Scientist: How does a minibinder grip a surface where exposed aromatic rings lie among acidic side chains? That is the problem at this site on an SRPBCC family protein from Thermomonas.

The target sequence: MANRNWVLAGMLVALPAIAEDVAFEGHTLEVDASREARPIMGMRGTRYSIPGSASQIVGRVQYCAAQQPAAITIESVDAEAGRLVAGSRAAYRQKGRRSVRARMTVETGEGNFLVVFTDLATASADTGGFAPLIQQDGAGWESALEAVIGIEQPLLDCMFR

The starting binder: MTFEELLERLEQLPPDQSYYLEYYIRKFYRAARKAGRREERRRDWREARRLLEERFGPNEAFDRYFR

Computed backbone of the complex, before any changes:
């Protein structure tokens, strides 16, 4: 009995990734429902309407993100593409001290922008070691995502000042 | 900003300004969540949605906010 044989047969019939969209506090979560753990692959925000061209809006995002150096580290800005990429992080409490991190991508268009979080991971401050967020009861994904929304909120408050 | 303060500010917004609507939807949601009882939070949110939709029309962003 070789468990690798049925796994290899599964690899030969590669199924497409099945993304499930789940609403959460004004966001859309992308969950990989094809895996038993139901990892949360991303959290896409509301598309916000704001005056400006794509390049003007991304410049404002860059300014507002820079006001939060502890939570946001800008990694790249492409004004022509209307895109900013940053690392983001926050501390929060869930039965003790925890940290969450995420890759933050802001995509801008004419009169709008969209904030997307990917590579979501959480860690206990006491044990360390980041693990992916999973949509399972008791895994604490709601508190971790609330902390990510807490990174997003001051950015939005700056954008709409 | 409290829920009541947001209601007062909504009355002061120009009726023809459609920008920022999604930002205000979010602010109302976050304020309503601070109410004590679940029934009060749901009632405040439904009222905020009703007022915003009456003034500015429907917005798909409302559908992403839950309990």

Colleague: It must cover the greasy parts while satisfying nearby charges. Initially, binder Tyr19 and Tyr20 lie along target Ser49, binder helix 2 reaches from target Tyr48 and Phe160 to Glu25 and Glu146, and binder Arg64 meets the target's Glu25–Gly26 loop. All structures and outcomes here are computed predictions, with no lab measurement behind them.

Scientist: What does Y20L/Y23E do, in a binder loop and helix 2?

Colleague: This mutant is predicted to bind more tightly and becomes the template. Leu20 still touches target Phe160 but loses the backbone hydrogen bond to Ser49. Glu23 also keeps Phe160, gives up tyrosine's contacts with target Tyr48 and Leu156, and puts a like charge near Asp157. Meanwhile, binder Arg26 gains Tyr48 packing and a salt bridge to Asp157. That may outweigh the losses, though neither substitution can take the credit alone.

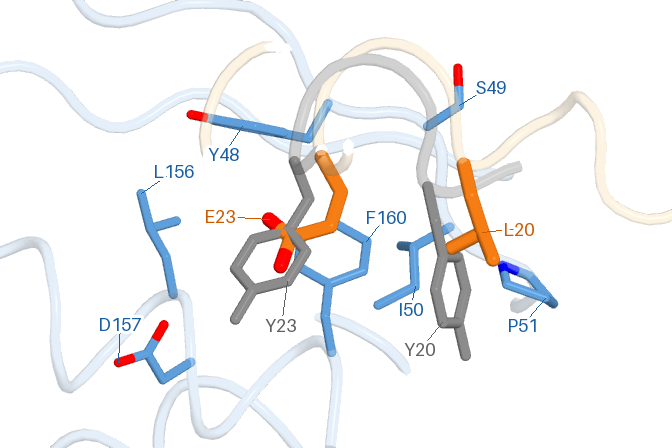
Y20L/Y23E near target Tyr48, Ser49, Asp157 and Phe160, with old side chains gray, new ones orange and target residues blue. The close-ups each come from a single predicted structure, whose polar contacts are dashed; the description keeps to bonds found in a majority of the models.

Scientist: And Y19F/Y29K on that template?

Colleague: Predicted binding is far weaker, with no reliable placement. Binder Tyr19 rests on target Pro51, and Tyr29 on target Glu25. Either the lost hydroxyl at 19 or the lost ring at 29 could be responsible.

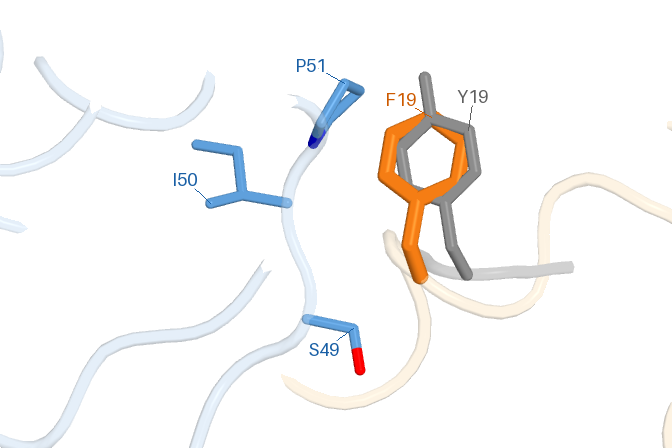
Y19F beside target Ser49, Ile50 and Pro51.

Scientist: What about L20F/R26G?

Colleague: It is predicted to bind far more weakly, and its position is uncertain. Glycine removes the side chain that lies against target Tyr48 and Leu156 and bonds to Gln153 and Asp157, and it may loosen the helix. The larger ring at binder position 20, by target Phe160, cannot be judged separately.

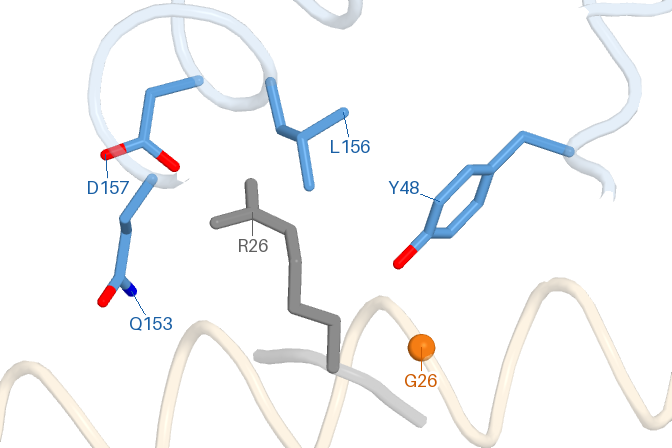
R26G with target Tyr48, Gln153, Leu156 and Asp157.

Scientist: Near the binder's C-terminus, how does R64H/Y65Q fare?

Colleague: Much weaker binding is expected, without a trustworthy pose. Binder Arg64 makes backbone hydrogen bonds with target Glu25 and Gly26 and touches His27, while Tyr65 covers Glu25 and Gly26. The new residues could offer the same backbone bonds, so side-chain packing may be what matters.

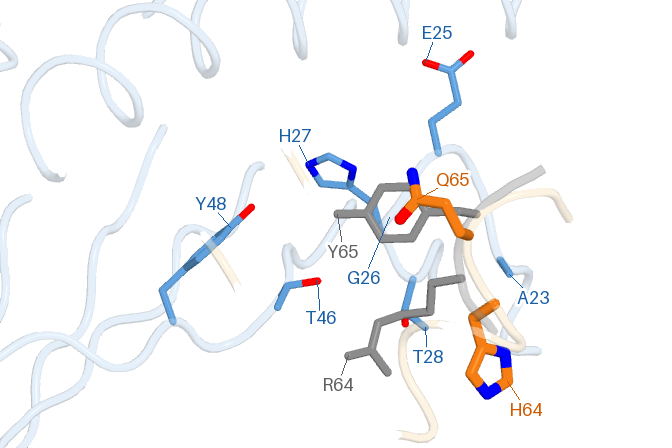
R64H/Y65Q by target Glu25, Gly26 and His27.

Scientist: And E22M/R26Y, both in helix 2?

Colleague: This pair is also predicted to bind far more weakly, with no dependable arrangement. Binder Glu22 sits against target Thr46 and Tyr48. Methionine and tyrosine both offer packing surface, but two charges disappear, including the partner for target Asp157.

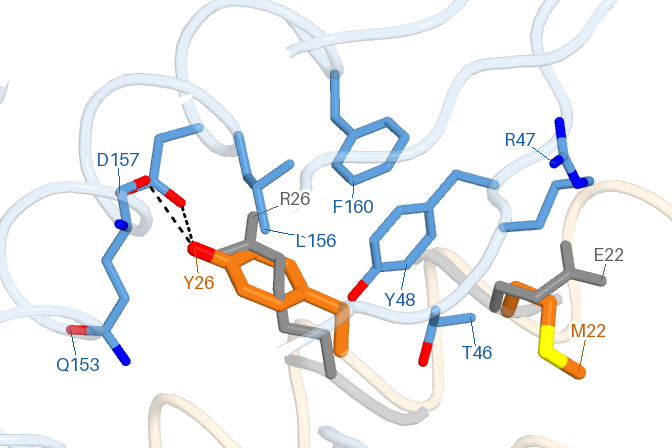
E22M/R26Y near target Thr46, Tyr48 and Asp157.

Scientist: What does R26I do alone?

Colleague: Predicted binding weakens sharply, and no clear pose emerges. Isoleucine is greasy enough for target Leu156, but cannot replace arginine's polar bonds to Gln153 and Asp157.

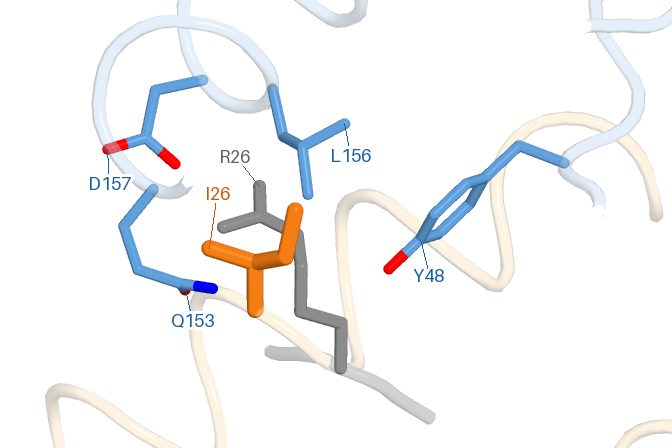
R26I with target Tyr48, Gln153, Leu156 and Asp157.

Scientist: And R26Y by itself?

Colleague: Again the mutant is predicted to bind far more weakly and cannot be placed reliably. So this substitution suffices for a loss like the earlier pair's. A hydroxyl and ring apparently cannot stand in for a flexible, positive side chain beside target Asp157.

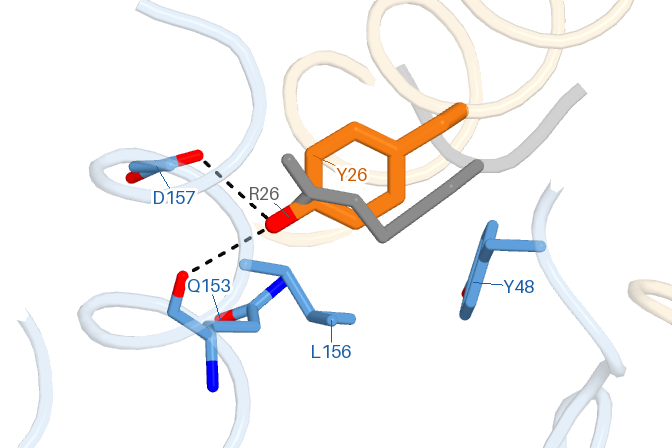
R26Y among target Tyr48, Gln153, Leu156 and Asp157.

Scientist: How about E22D/R33M?

Colleague: The prediction is much weaker binding. The shorter Asp22 trades packing on target Thr46 and Tyr48 for a hydrogen bond to Tyr48, and Met33 loses arginine's salt bridges to target Glu25 and Glu146. The binder shifts, with Tyr19 leaving target Pro51 and Leu20 leaving Phe160. Either substitution could drive this.

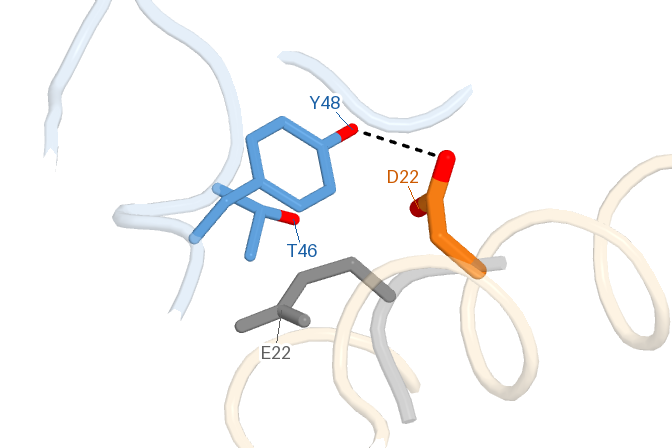
E22D beside target Thr46 and Tyr48.

Scientist: What happens with R33Q?

Colleague: Predicted binding is essentially unchanged, so the template stays. Gln33 replaces both salt bridges with a hydrogen bond to target Glu25, and binder Arg38 now pairs with that glutamate. Binder Glu22 gains hydrogen bonds to target Ser49, while Arg64 loses its backbone bond to Glu25. These exchanges may roughly cancel.

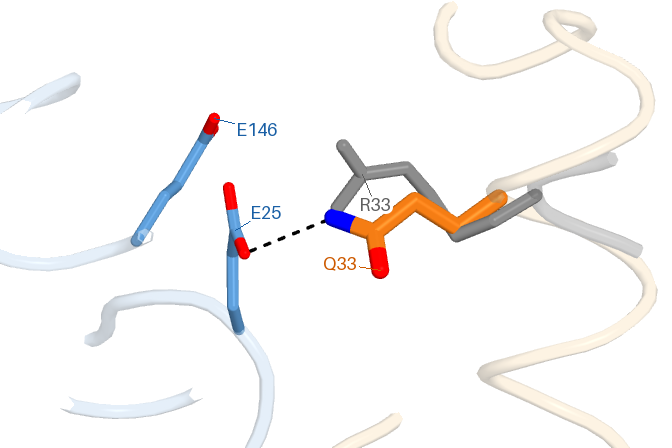
R33Q with target Glu25 and Glu146.

Scientist: And F66R, in the binder's terminal loop?

Colleague: It is predicted to bind more tightly and is carried forward as the template. Neither phenylalanine nor arginine keeps a steady contact with the target, so contacts do not explain the gain.

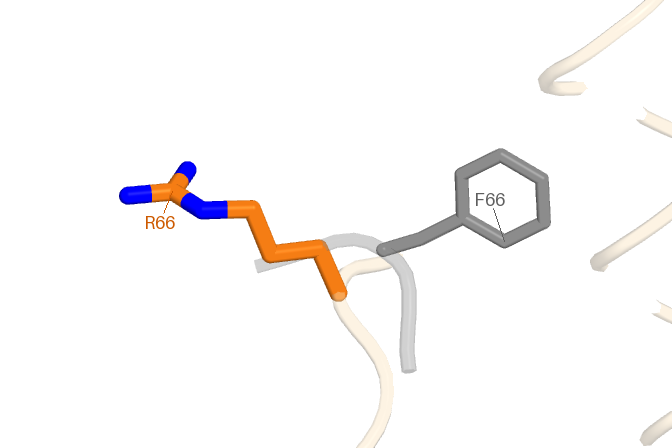
F66R, with no target residue close enough to be drawn.

Scientist: What comes of E23Y/A61T?

Colleague: This mutant is predicted to bind more weakly. Tyr23 regains target Tyr48 and Leu156 and hydrogen-bonds to Asp157, while binder position 61, in helix 4, only grazes target Thr46 either way. However, binder Arg26 and Arg30 lose their salt bridges to Asp157, and Arg26 turns from Tyr48 toward target Glu152. The ring may displace more useful contacts, though Thr61 could contribute.

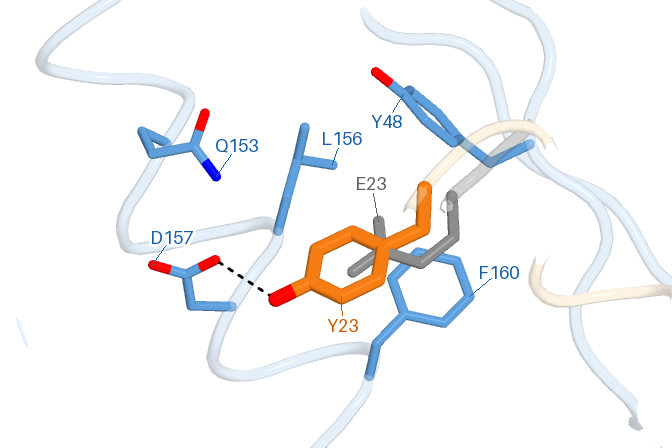
E23Y near target Tyr48, Leu156, Asp157 and Phe160.

Scientist: What about reversing a charge with R26D?

Colleague: Far weaker binding is predicted, with no convincing pose. Aspartate lacks arginine's reach across target Tyr48 and Leu156, and would probably repel Asp157.

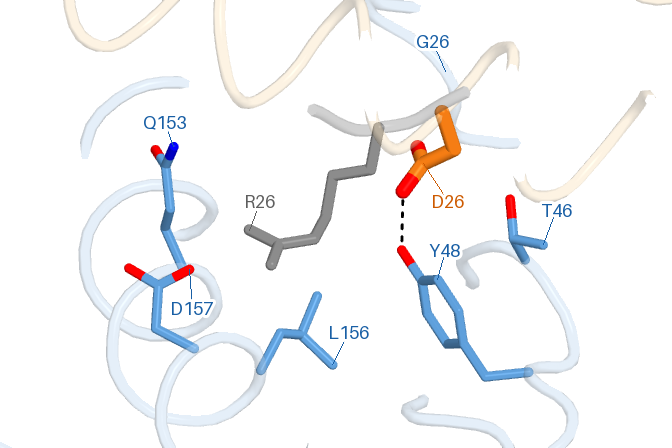
R26D with target Tyr48, Gln153, Leu156 and Asp157.

Scientist: And L13T/E22N?

Colleague: The pair is expected to bind much more weakly. Binder position 13, in a loop, has no lasting target contact before or after. Asn22 swaps glutamate's packing for a hydrogen bond to target Thr46, and the binder moves, pulling Tyr19 off target Pro51 and Leu20 off Phe160. The resemblance to the Asp22 mutant suggests that length matters, but neither substitution appears alone.

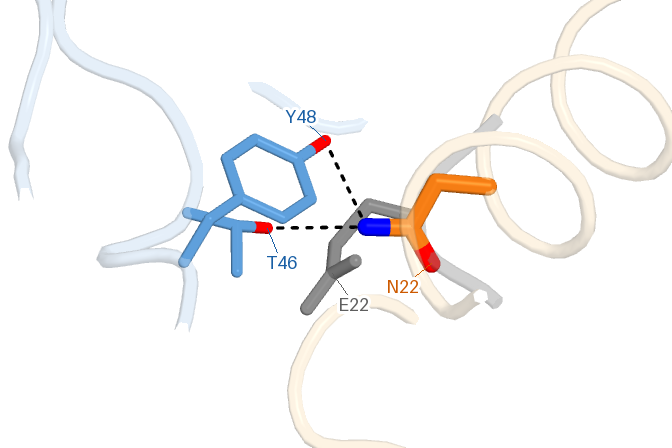
E22N beside target Thr46 and Tyr48.

Scientist: How does R33F/R64V turn out?

Colleague: Predicted binding falls steeply, and the placement is unreliable. Phe33 cannot form salt bridges with target Glu25 and Glu146, and the short, branched Val64 may fit poorly against Gly26 and His27. Glutamine's acceptability at binder position 33 does not show that phenylalanine is harmless, so both remain suspects.

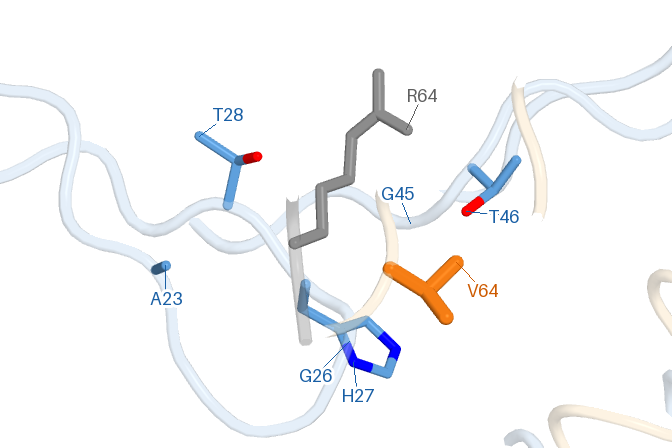
R64V by target Gly26, His27 and Thr28.

Scientist: What does E23Q do?

Colleague: It is predicted to bind far more weakly. Gln23 replaces the like-charge pairing with a hydrogen bond to target Asp157, which looks attractive locally. But it loses target Phe160, as does binder Leu20, and Tyr19 leaves target Ser49 and Pro51 as the pose shifts. The charge may help keep the binder aligned.

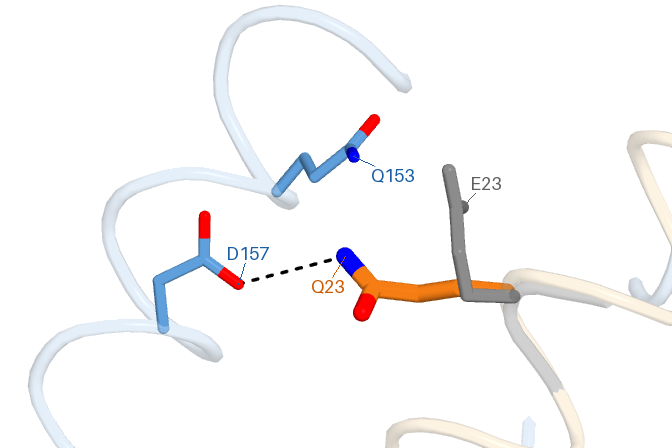
E23Q with target Gln153 and Asp157.

Scientist: And E23M?

Colleague: Here too, predicted binding is much weaker. Met23 keeps target Phe160, yet binder Arg26 and Arg30 abandon Asp157 for target Glu152 and Glu25, respectively. Tyrosine, glutamine and methionine all lack the negative charge, so perhaps Glu23 helps orient these nearby arginines.

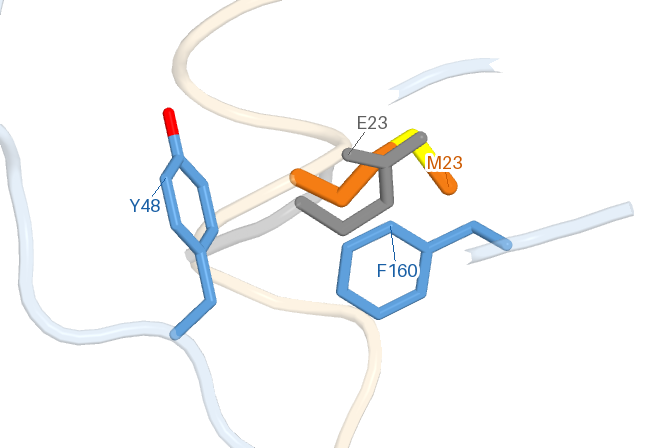
E23M near target Tyr48 and Phe160.

Scientist: What about E22R?

Colleague: The mutant is predicted to bind far more weakly and finds no well-defined position. Glutamate's contacts with target Thr46 and Tyr48 are packing ones, but a longer, positive side chain may fit badly there or repel binder Arg26.

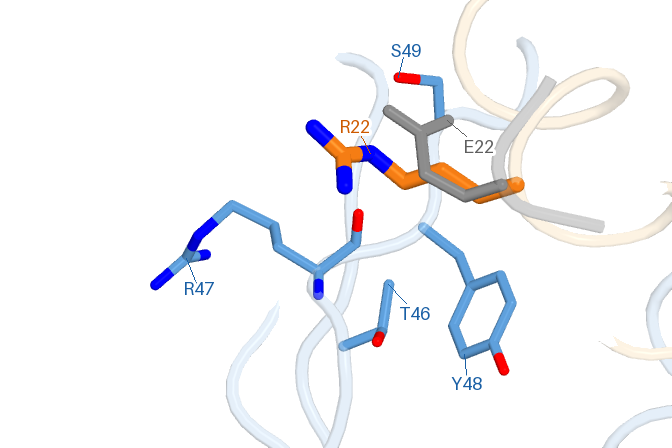
E22R beside target Thr46, Arg47, Tyr48 and Ser49.

Scientist: And R26L?

Colleague: Much weaker binding is predicted, with the pose in doubt. Leucine suits a helix and could touch target Tyr48 and Leu156, but offers nothing to Gln153 or Asp157. Like the other replacements here, it lacks arginine's combination of reach and positive charge.

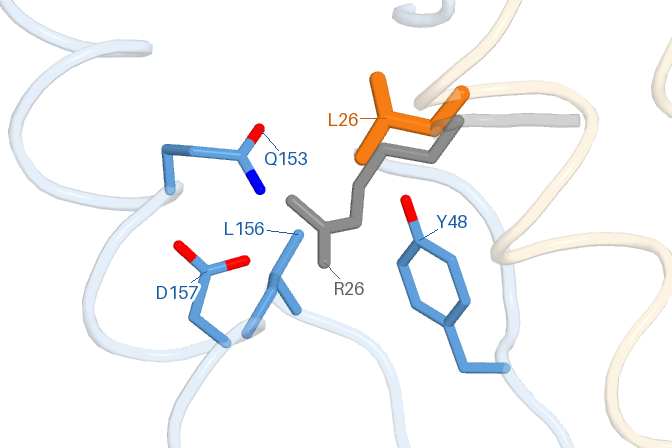
R26L with target Tyr48, Gln153, Leu156 and Asp157.

Scientist: Which design comes out best overall?

Colleague: The Y20L/Y23E/F66R mutant, which has a confidently modelled interface and is predicted to bind far more tightly than the starting binder.

Its sequence: MTFEELLERLEQLPPDQSYLLEEYIRKFYRAARKAGRREERRRDWREARRLLEERFGPNEAFDRYRR

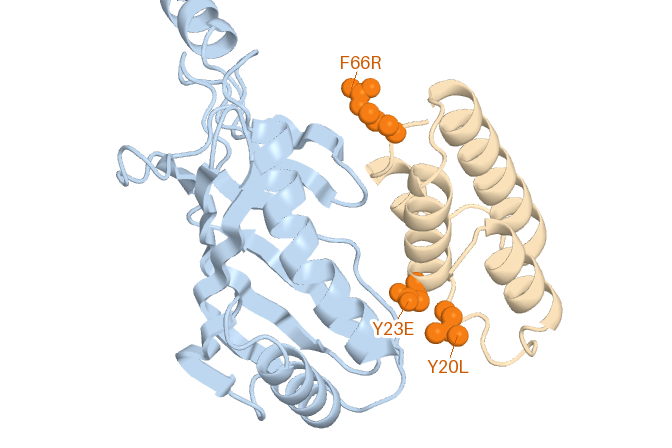
The whole final complex, with the target pale blue, the binder pale orange and the side chains that differ from the start as orange spheres.

Scientist: So what does this target want from a binder?

Colleague: The predictions favor arginine at binder position 26, lying across target Tyr48 and Leu156 while bonding to Gln153 and Asp157, with binder Arg30 sharing those polar partners. They favor glutamate at 22, against target Thr46 and Tyr48, and at 23, beside target Phe160 and Asp157.

Around that center, the favored binder has Tyr19 on target Ser49 to Pro51, Leu20 on Phe160, and Tyr29, Arg64 and Tyr65 at the Glu25–Gly26 loop, though these are only changed in pairs. Binder position 33 accepts arginine or glutamine, and arginine is preferred to phenylalanine at 66 without an evident contact.

Avoid greasy, aromatic or acidic replacements for Arg26, reversing the charge of Glu22 and probably shortening it, and neutralizing Glu23 merely because it sits near another acid.